Engineer: What surface of the target, a rubredoxin from Euryarchaeota, does this nanobody cover?

Analyst: It covers a cysteine-bearing loop, the strands on either side, and loop residues near the C-terminus. The patch mixes hydrophobic and charged side chains. All the structures and binding effects we discuss are computed, not measured.

Engineer: The target sequence is: MQRGRYGLQKRLKTRIISDKVFNTKGELMSMAKWQCLECAYMYNPEKGDKSQNVPPGTPFEKLPKTWRCPECKVSIQKYGVFVRRD

The starting nanobody is: QVQLQESGGGLVQAGGSLRLSCAASGTISNFKWEGWYRQAPGKEREFVAAIRRNGSTQYADSVKGRFTISRDNAKNTVYLQMNSLKPEDTAVYYCAVFGRSSSSGTLIEYWGQGTQVTVSS

This is the structural model for those sequences.
Amino acid sequence: MQRGRYGLQKRLKTRIISDKVFNTKGELMSMAKWQCLECAYMYNPEKGDKSQNVPPGTPFEKLPKTWRCPECKVSIQKYGVFVRRD
Amino acid sequence: QVQLQESGGGLVQAGGSLRLSCAASGTISNFKWEGWYRQAPGKEREFVAAIRRNGSTQYADSVKGRFTISRDNAKNTVYLQMNSLKPEDTAVYYCAVFGRSSSSGTLIEYWGQGTQVTVSS
Repeated sequence: MQRGRYGLQKRLKTRIISDKVFNTKGELMSMAKWQCLECAYMYNPEKGDKSQNVPPGTPFEKLPKTWRCPECKVSIQKYGVFVRRD
Repeated sequence: QVQLQESGGGLVQAGGSLRLSCAASGTISNFKWEGWYRQAPGKEREFVAAIRRNGSTQYADSVKGRFTISRDNAKNTVYLQMNSLKPEDTAVYYCAVFGRSSSSGTLIEYWGQGTQVTVSS
């Protein structure tokens, strides 16, 4: 992810970024919802997950490796289990 | 293989109701949940509702309280009752079934072809 003087209009190759959120470090922070394909649970970054001490505003990409689906307990590390659902 | 066929879509006035059906051909012995998604023109497909094997449900916030998902096991059919319809509900509605292979553990998903719902003001 590139940020700079040309970040807003960075060359005609720039993707649409109106739906993206960047933190103070310039990292892309997606507030997209993610769904567990084991049980249909929807992780909502705006709500976080209090049961595992995940505060509101935490993007899925920032969840700890120890995090599990709060409904079915499948590990976040299991390949292919969570899918982005904007 | 499982094939899904949606039905029940159509044109309805705002405030009206529709019931969508999703009939599955074949047996889904290891399914985890079934659900509905929708896609409006120019937008990405979004989750609407799901029903799990144990009967519990999940809804998108935008439809909570207005839509009800249910399942008839004898008919191998999932329904989406849509009440208090709004023009914003206009979309192609897709049903989907998600499961996991018992032999490999691989996630399996099947999708229907979609049914159009149009809500006029």

Numbering runs sequentially along each chain, without an antibody scheme. The first trial is R52->E. In the binder's CDR2, R52 rests against target C39 and hydrogen-bonds to its backbone. True or false: this mutation weakens predicted binding.

Analyst: True, it weakens. The variant has no reliable pose. Glutamate cannot donate that hydrogen bond, and its charge may be unwelcome near the target's E71. The starting sequence remains our working design.

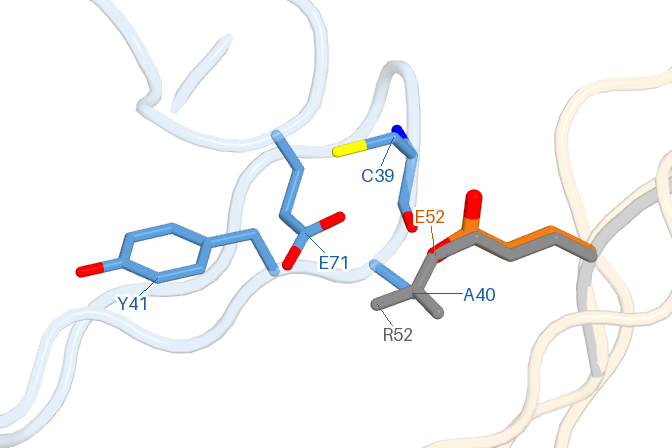
R52->E overlaid on the earlier pose near C39 and E71, with the old side chain gray, the new one orange and target residues blue. The close-ups each come from a single predicted structure, whose polar contacts are dashed; the text goes by what most predictions agree on, which may be fewer bonds.

Engineer: L107->T changes a CDR3 leucine that lies against target L37 and V81. Is predicted binding tighter, looser or the same?

Analyst: Looser, with no dependable placement on the target. Threonine is shorter and more polar, so it probably covers those hydrophobic side chains poorly. We keep the leucine.

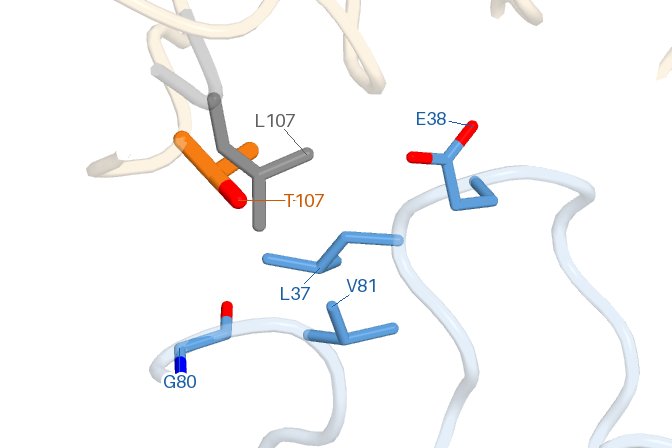
L107->T overlaid on the earlier pose, with target L37 and V81.

Engineer: R52->F puts a ring in place of the arginine that binds target C39. Where do the predictions place it relative to the working design?

Analyst: Below it, and its pose is uncertain. Phenylalanine offers bulk but neither a side-chain donor nor a positive charge, which suggests that packing alone is insufficient here.

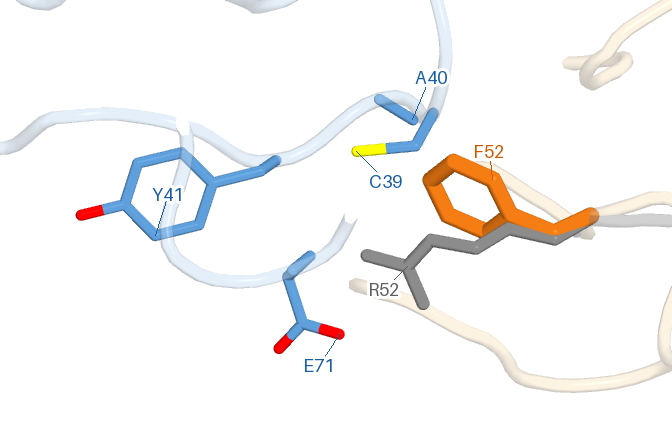
R52->F overlaid on the earlier pose, with target C39, Y41 and E71.

Engineer: L107->Y replaces the leucine on target L37 and V81. Is this variant a weaker or stronger predicted partner?

Analyst: Stronger, it appears. The tyrosine keeps those contacts, reaches target E38, K78 and G80, and hydrogen-bonds to E38. The pose shifts, and binder R100 loses its salt bridge to E38. Broader coverage and the new hydrogen bond probably outweigh that loss. Y107 joins the working design.

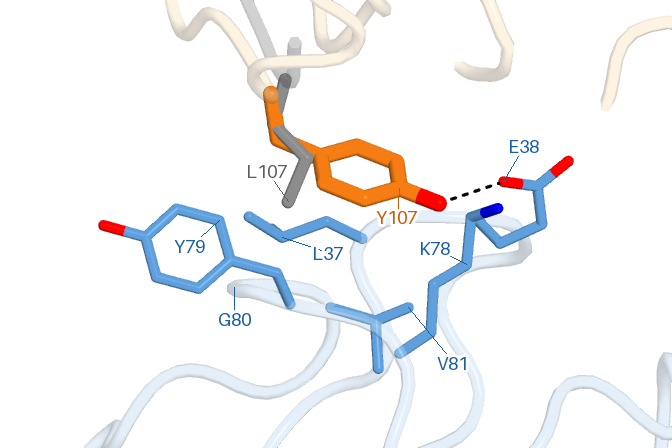
L107->Y with target L37, E38, K78, G80 and V81.

Engineer: R52->K keeps the charge of the arginine bonded to target C39's backbone. Would adopting it improve predicted binding?

Analyst: No, it is a setback. Lysine still touches C39 but loses the hydrogen bond. Together with the glutamate and phenylalanine results, this suggests that the reach and donor geometry of arginine matter. R52 stays.

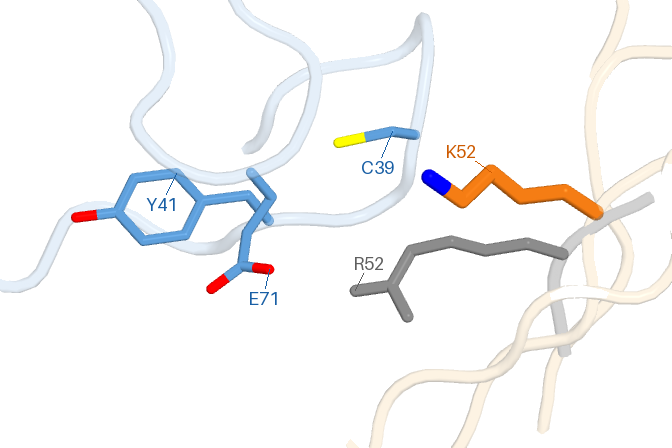
R52->K with target C39, Y41 and E71.

Engineer: Y107->F removes the hydroxyl from the tyrosine that spans target L37, K78, G80 and V81 and bonds to E38. True or false: predicted binding gets weaker.

Analyst: True. The ring now contacts only L37 and E38, and the hydrogen bond is gone. Binder R100 regains its salt bridge to E38, evidently without making up the difference. The hydroxyl may hold the ring where it covers more surface.

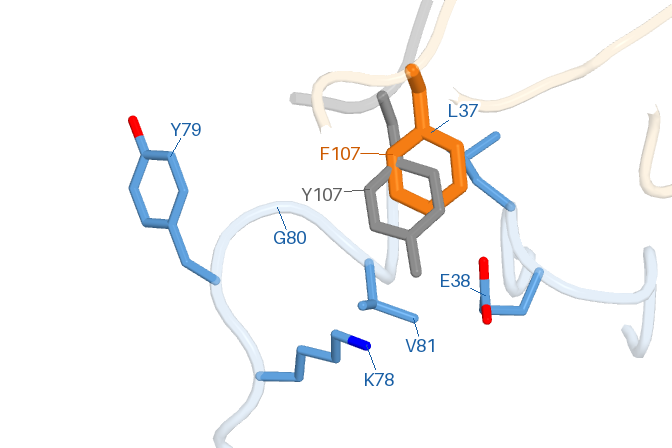
Y107->F with target L37, E38, G80 and V81.

Engineer: W33->K is in CDR1, where the tryptophan lies across target Q35, L37, C39 and A40 and hydrogen-bonds to L37's backbone. What is the predicted verdict: tighter, looser or the same?

Analyst: Much looser, and no convincing pose emerges. A flexible, charged chain is probably a poor substitute for a flat ring at the center of this patch.

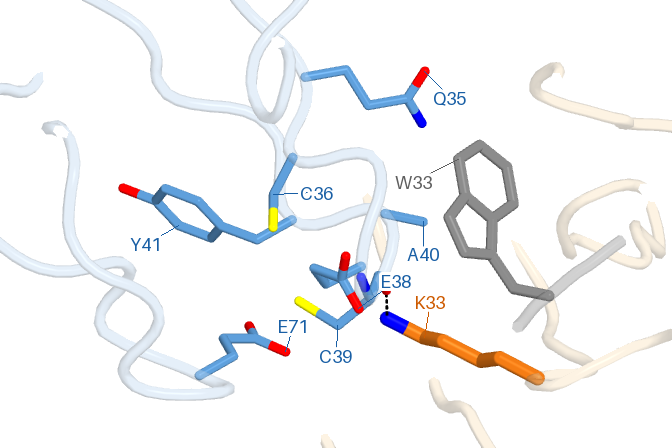
W33->K with target Q35, C39 and A40.

Engineer: W33->F replaces that same tryptophan, with its packing and its bond to target L37. Where does it land against the working design in the predictions?

Analyst: Above it. Phenylalanine gives up Q35 and the hydrogen bond, keeps L37, C39 and A40, and adds E38. The smaller ring may sit more comfortably against the loop, though the contacts alone don't explain the gain. F33 is carried forward alongside Y107.

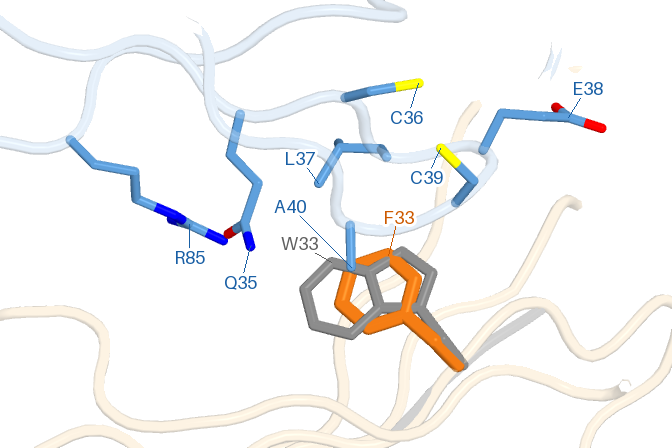
W33->F with target L37, E38, C39 and A40.

Engineer: K32->S changes the CDR1 lysine that leans on target E38 and forms a salt bridge with it. Does that make a weaker or stronger modelled partner?

Analyst: Weaker, it appears. Serine still touches E38 but has no charge to pair with it. Binder R100 bridges to E38 instead, and F33 picks up target Q35, yet these seem not to replace the lysine's contribution. K32 stays.

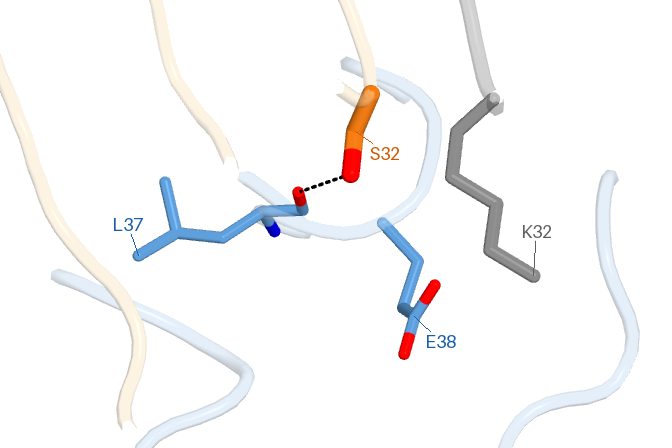
K32->S with target L37 and E38.

Engineer: Now Y107->N. In the working design, the tyrosine covers target L37, G80 and V81 and bonds to E38. Would this swap improve predicted binding?

Analyst: No, it is a large setback. The pose moves, and asparagine touches L37 and hydrogen-bonds to G80's backbone, leaving V81 and E38 behind. As with threonine, a small polar side chain seems unable to cover this surface.

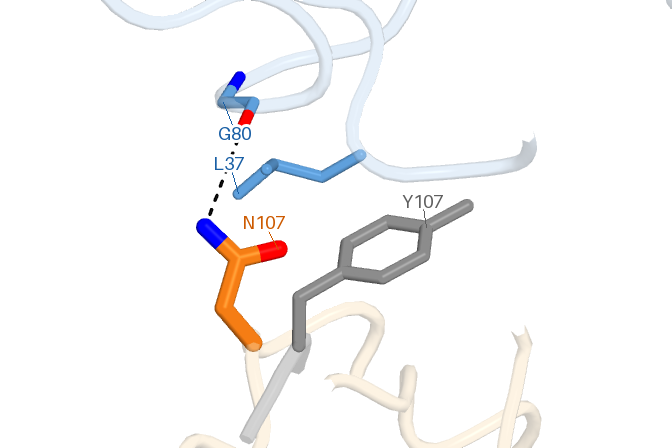
Y107->N with target L37 and G80, the old binder overlaid on the new pose.

Engineer: T106->E alters a CDR3 threonine with no consistent target contact. True or false: it weakens predicted binding.

Analyst: False, binding barely changes, although the pose shifts. The glutamate finds no lasting partner either, which probably explains why its charge is tolerated. We keep T106.

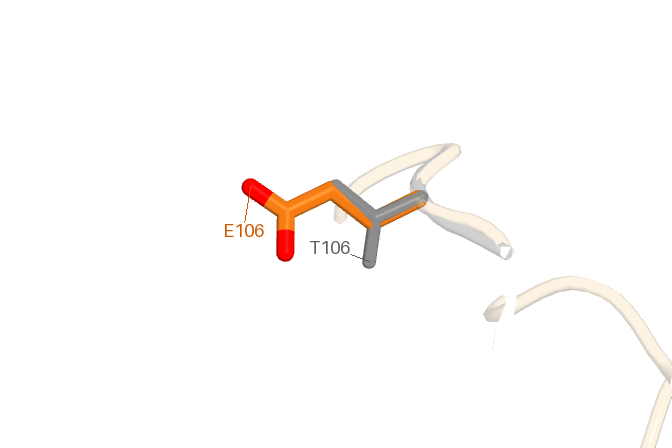
T106->E with the old binder overlaid on the new pose and no target residue close enough to draw.

Engineer: F98->H changes a CDR3 phenylalanine resting on target L37. Tighter, looser or the same in the prediction?

Analyst: Tighter. Histidine only grazes target L37 and R85, so its own contacts don't account for the improvement. Elsewhere, binder F33 gains contact with Q35, and binder E109 forms a salt bridge with R85. The smaller, more polar ring may let its neighbors settle better. H98 enters the working design.

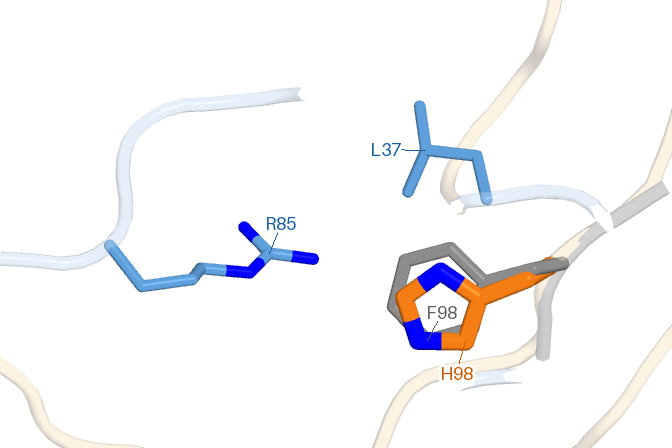
F98->H with target L37 and R85.

Engineer: F33->Y adds a hydroxyl to the ring that now contacts target Q35, L37, E38, C39 and A40. Where is it predicted to land relative to the working design?

Analyst: Below it. Tyrosine hydrogen-bonds to target C36's backbone but loses Q35, while binder E109 gains contact with L37. The cost of burying a hydroxyl may exceed what the new bond returns. Like tryptophan, it makes a backbone hydrogen bond yet trails phenylalanine, so F33 stays.

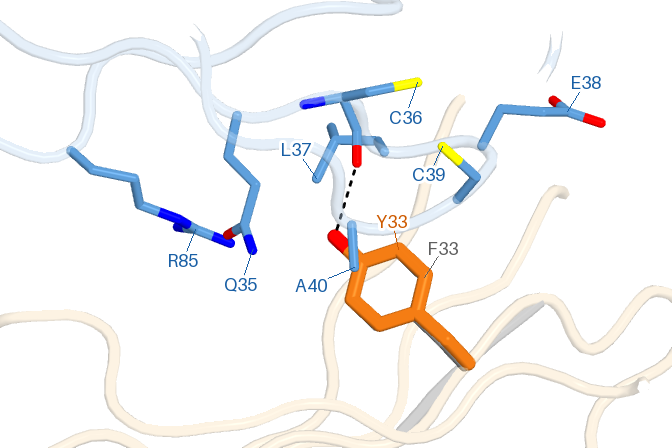
F33->Y with target Q35, C36 and L37.

Engineer: R100->K is in CDR3, where the arginine sits near the like charge of target K78. Is the variant a weaker or stronger predicted partner?

Analyst: Apparently neither. Lysine leaves the same positive charge near K78, so any repulsion probably persists. Binder R52 gains a salt bridge to target E71, with no clear net benefit. R100 is retained.

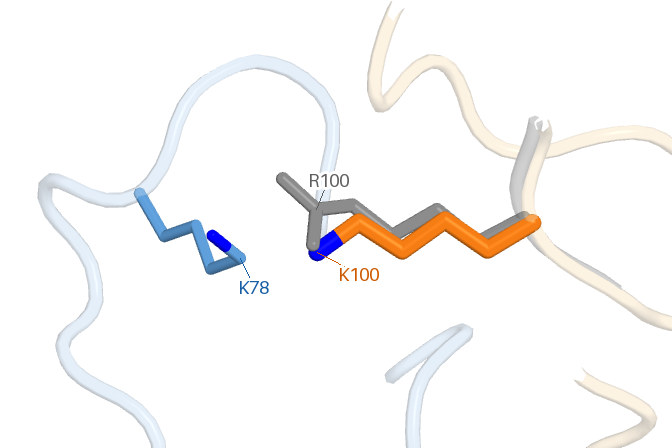
R100->K with target K78.

Engineer: F33->M exchanges the ring lying over target Q35 and L37 through A40 for a flexible hydrophobic chain. Would it improve predicted binding?

Analyst: No, it is a major setback, and the complex has no trustworthy pose. Both lysine and methionine fare badly here, which suggests that the site needs a flat aromatic shape as well as hydrophobicity.

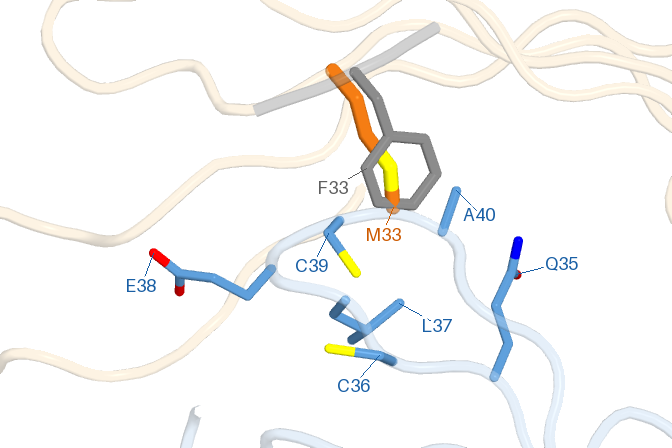
F33->M with target Q35, L37, C39 and A40.

Engineer: E109->K reverses the charge of the CDR3 glutamate paired with target R85. True or false: predicted binding weakens.

Analyst: True, and by a lot. The binding pose becomes uncertain. The likely cause is that a salt bridge gives way to repulsion between positive charges. E109 stays.

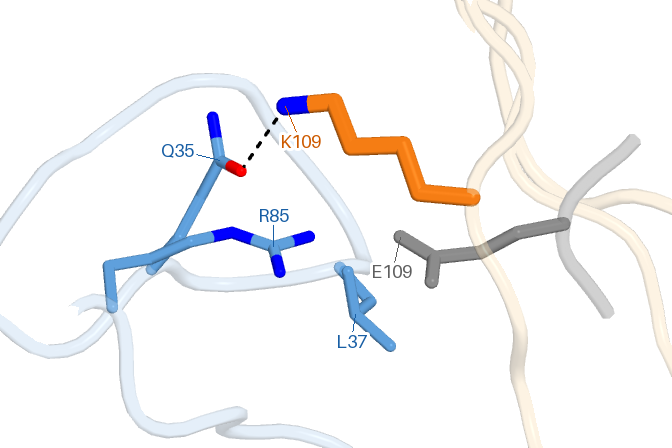
E109->K with target Q35, L37 and R85.

Engineer: S104->T changes a CDR3 serine that has no regular contact with the target. What is the predicted verdict: tighter, looser or the same?

Analyst: About the same. Threonine makes no lasting contact either, so its extra methyl group probably has little to act on. We keep S104.

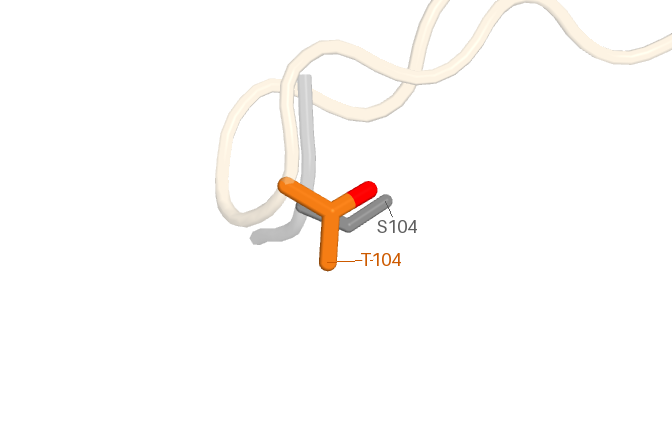
S104->T with the old binder overlaid on the new pose and no target residue near enough to show.

Engineer: Which design comes out best overall?

Analyst: The one carrying W33->F/F98->H/L107->Y. It is predicted to bind far better than the start, with a confidently modelled interface. Its sequence is: QVQLQESGGGLVQAGGSLRLSCAASGTISNFKFEGWYRQAPGKEREFVAAIRRNGSTQYADSVKGRFTISRDNAKNTVYLQMNSLKPEDTAVYYCAVHGRSSSSGTYIEYWGQGTQVTVSS

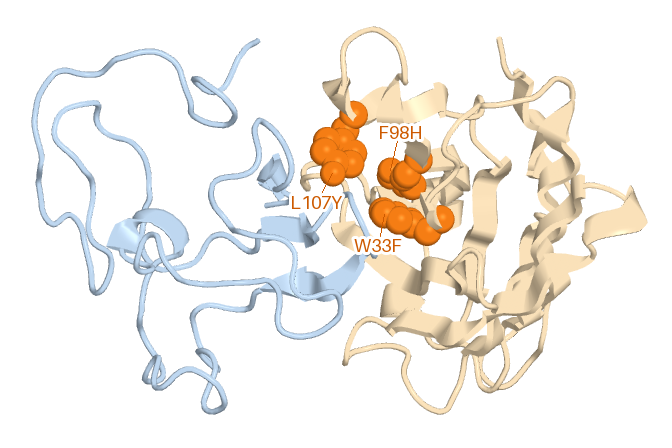
The final complex, with the target pale blue, the binder pale orange and the side chains changed by W33->F/F98->H/L107->Y as orange spheres.

Engineer: So what does this target want from a binder?

Analyst: The predictions favor aromatic rings around target L37. Binder position 33 does best with phenylalanine against the cysteine loop. Position 107 does best with tyrosine, which covers L37, G80 and V81 and bonds to E38. At 98, histidine is preferred to phenylalanine, perhaps indirectly.

Around those rings, they favor binder K32 paired with target E38, R52 bonded to C39's backbone, and E109 paired with R85. The binder's framework also takes part, with Y37 bonding to target Q35 and R85, F47 resting on M42, and D61 pairing with K47, though no trial tests these.

The predictions argue against flexible chains or a tyrosine at 33, small polar residues at 107, losing the charge at 32, replacing the arginine at 52, and a positive charge at 109. The mutations tried at 100, 104 and 106 make little predicted difference.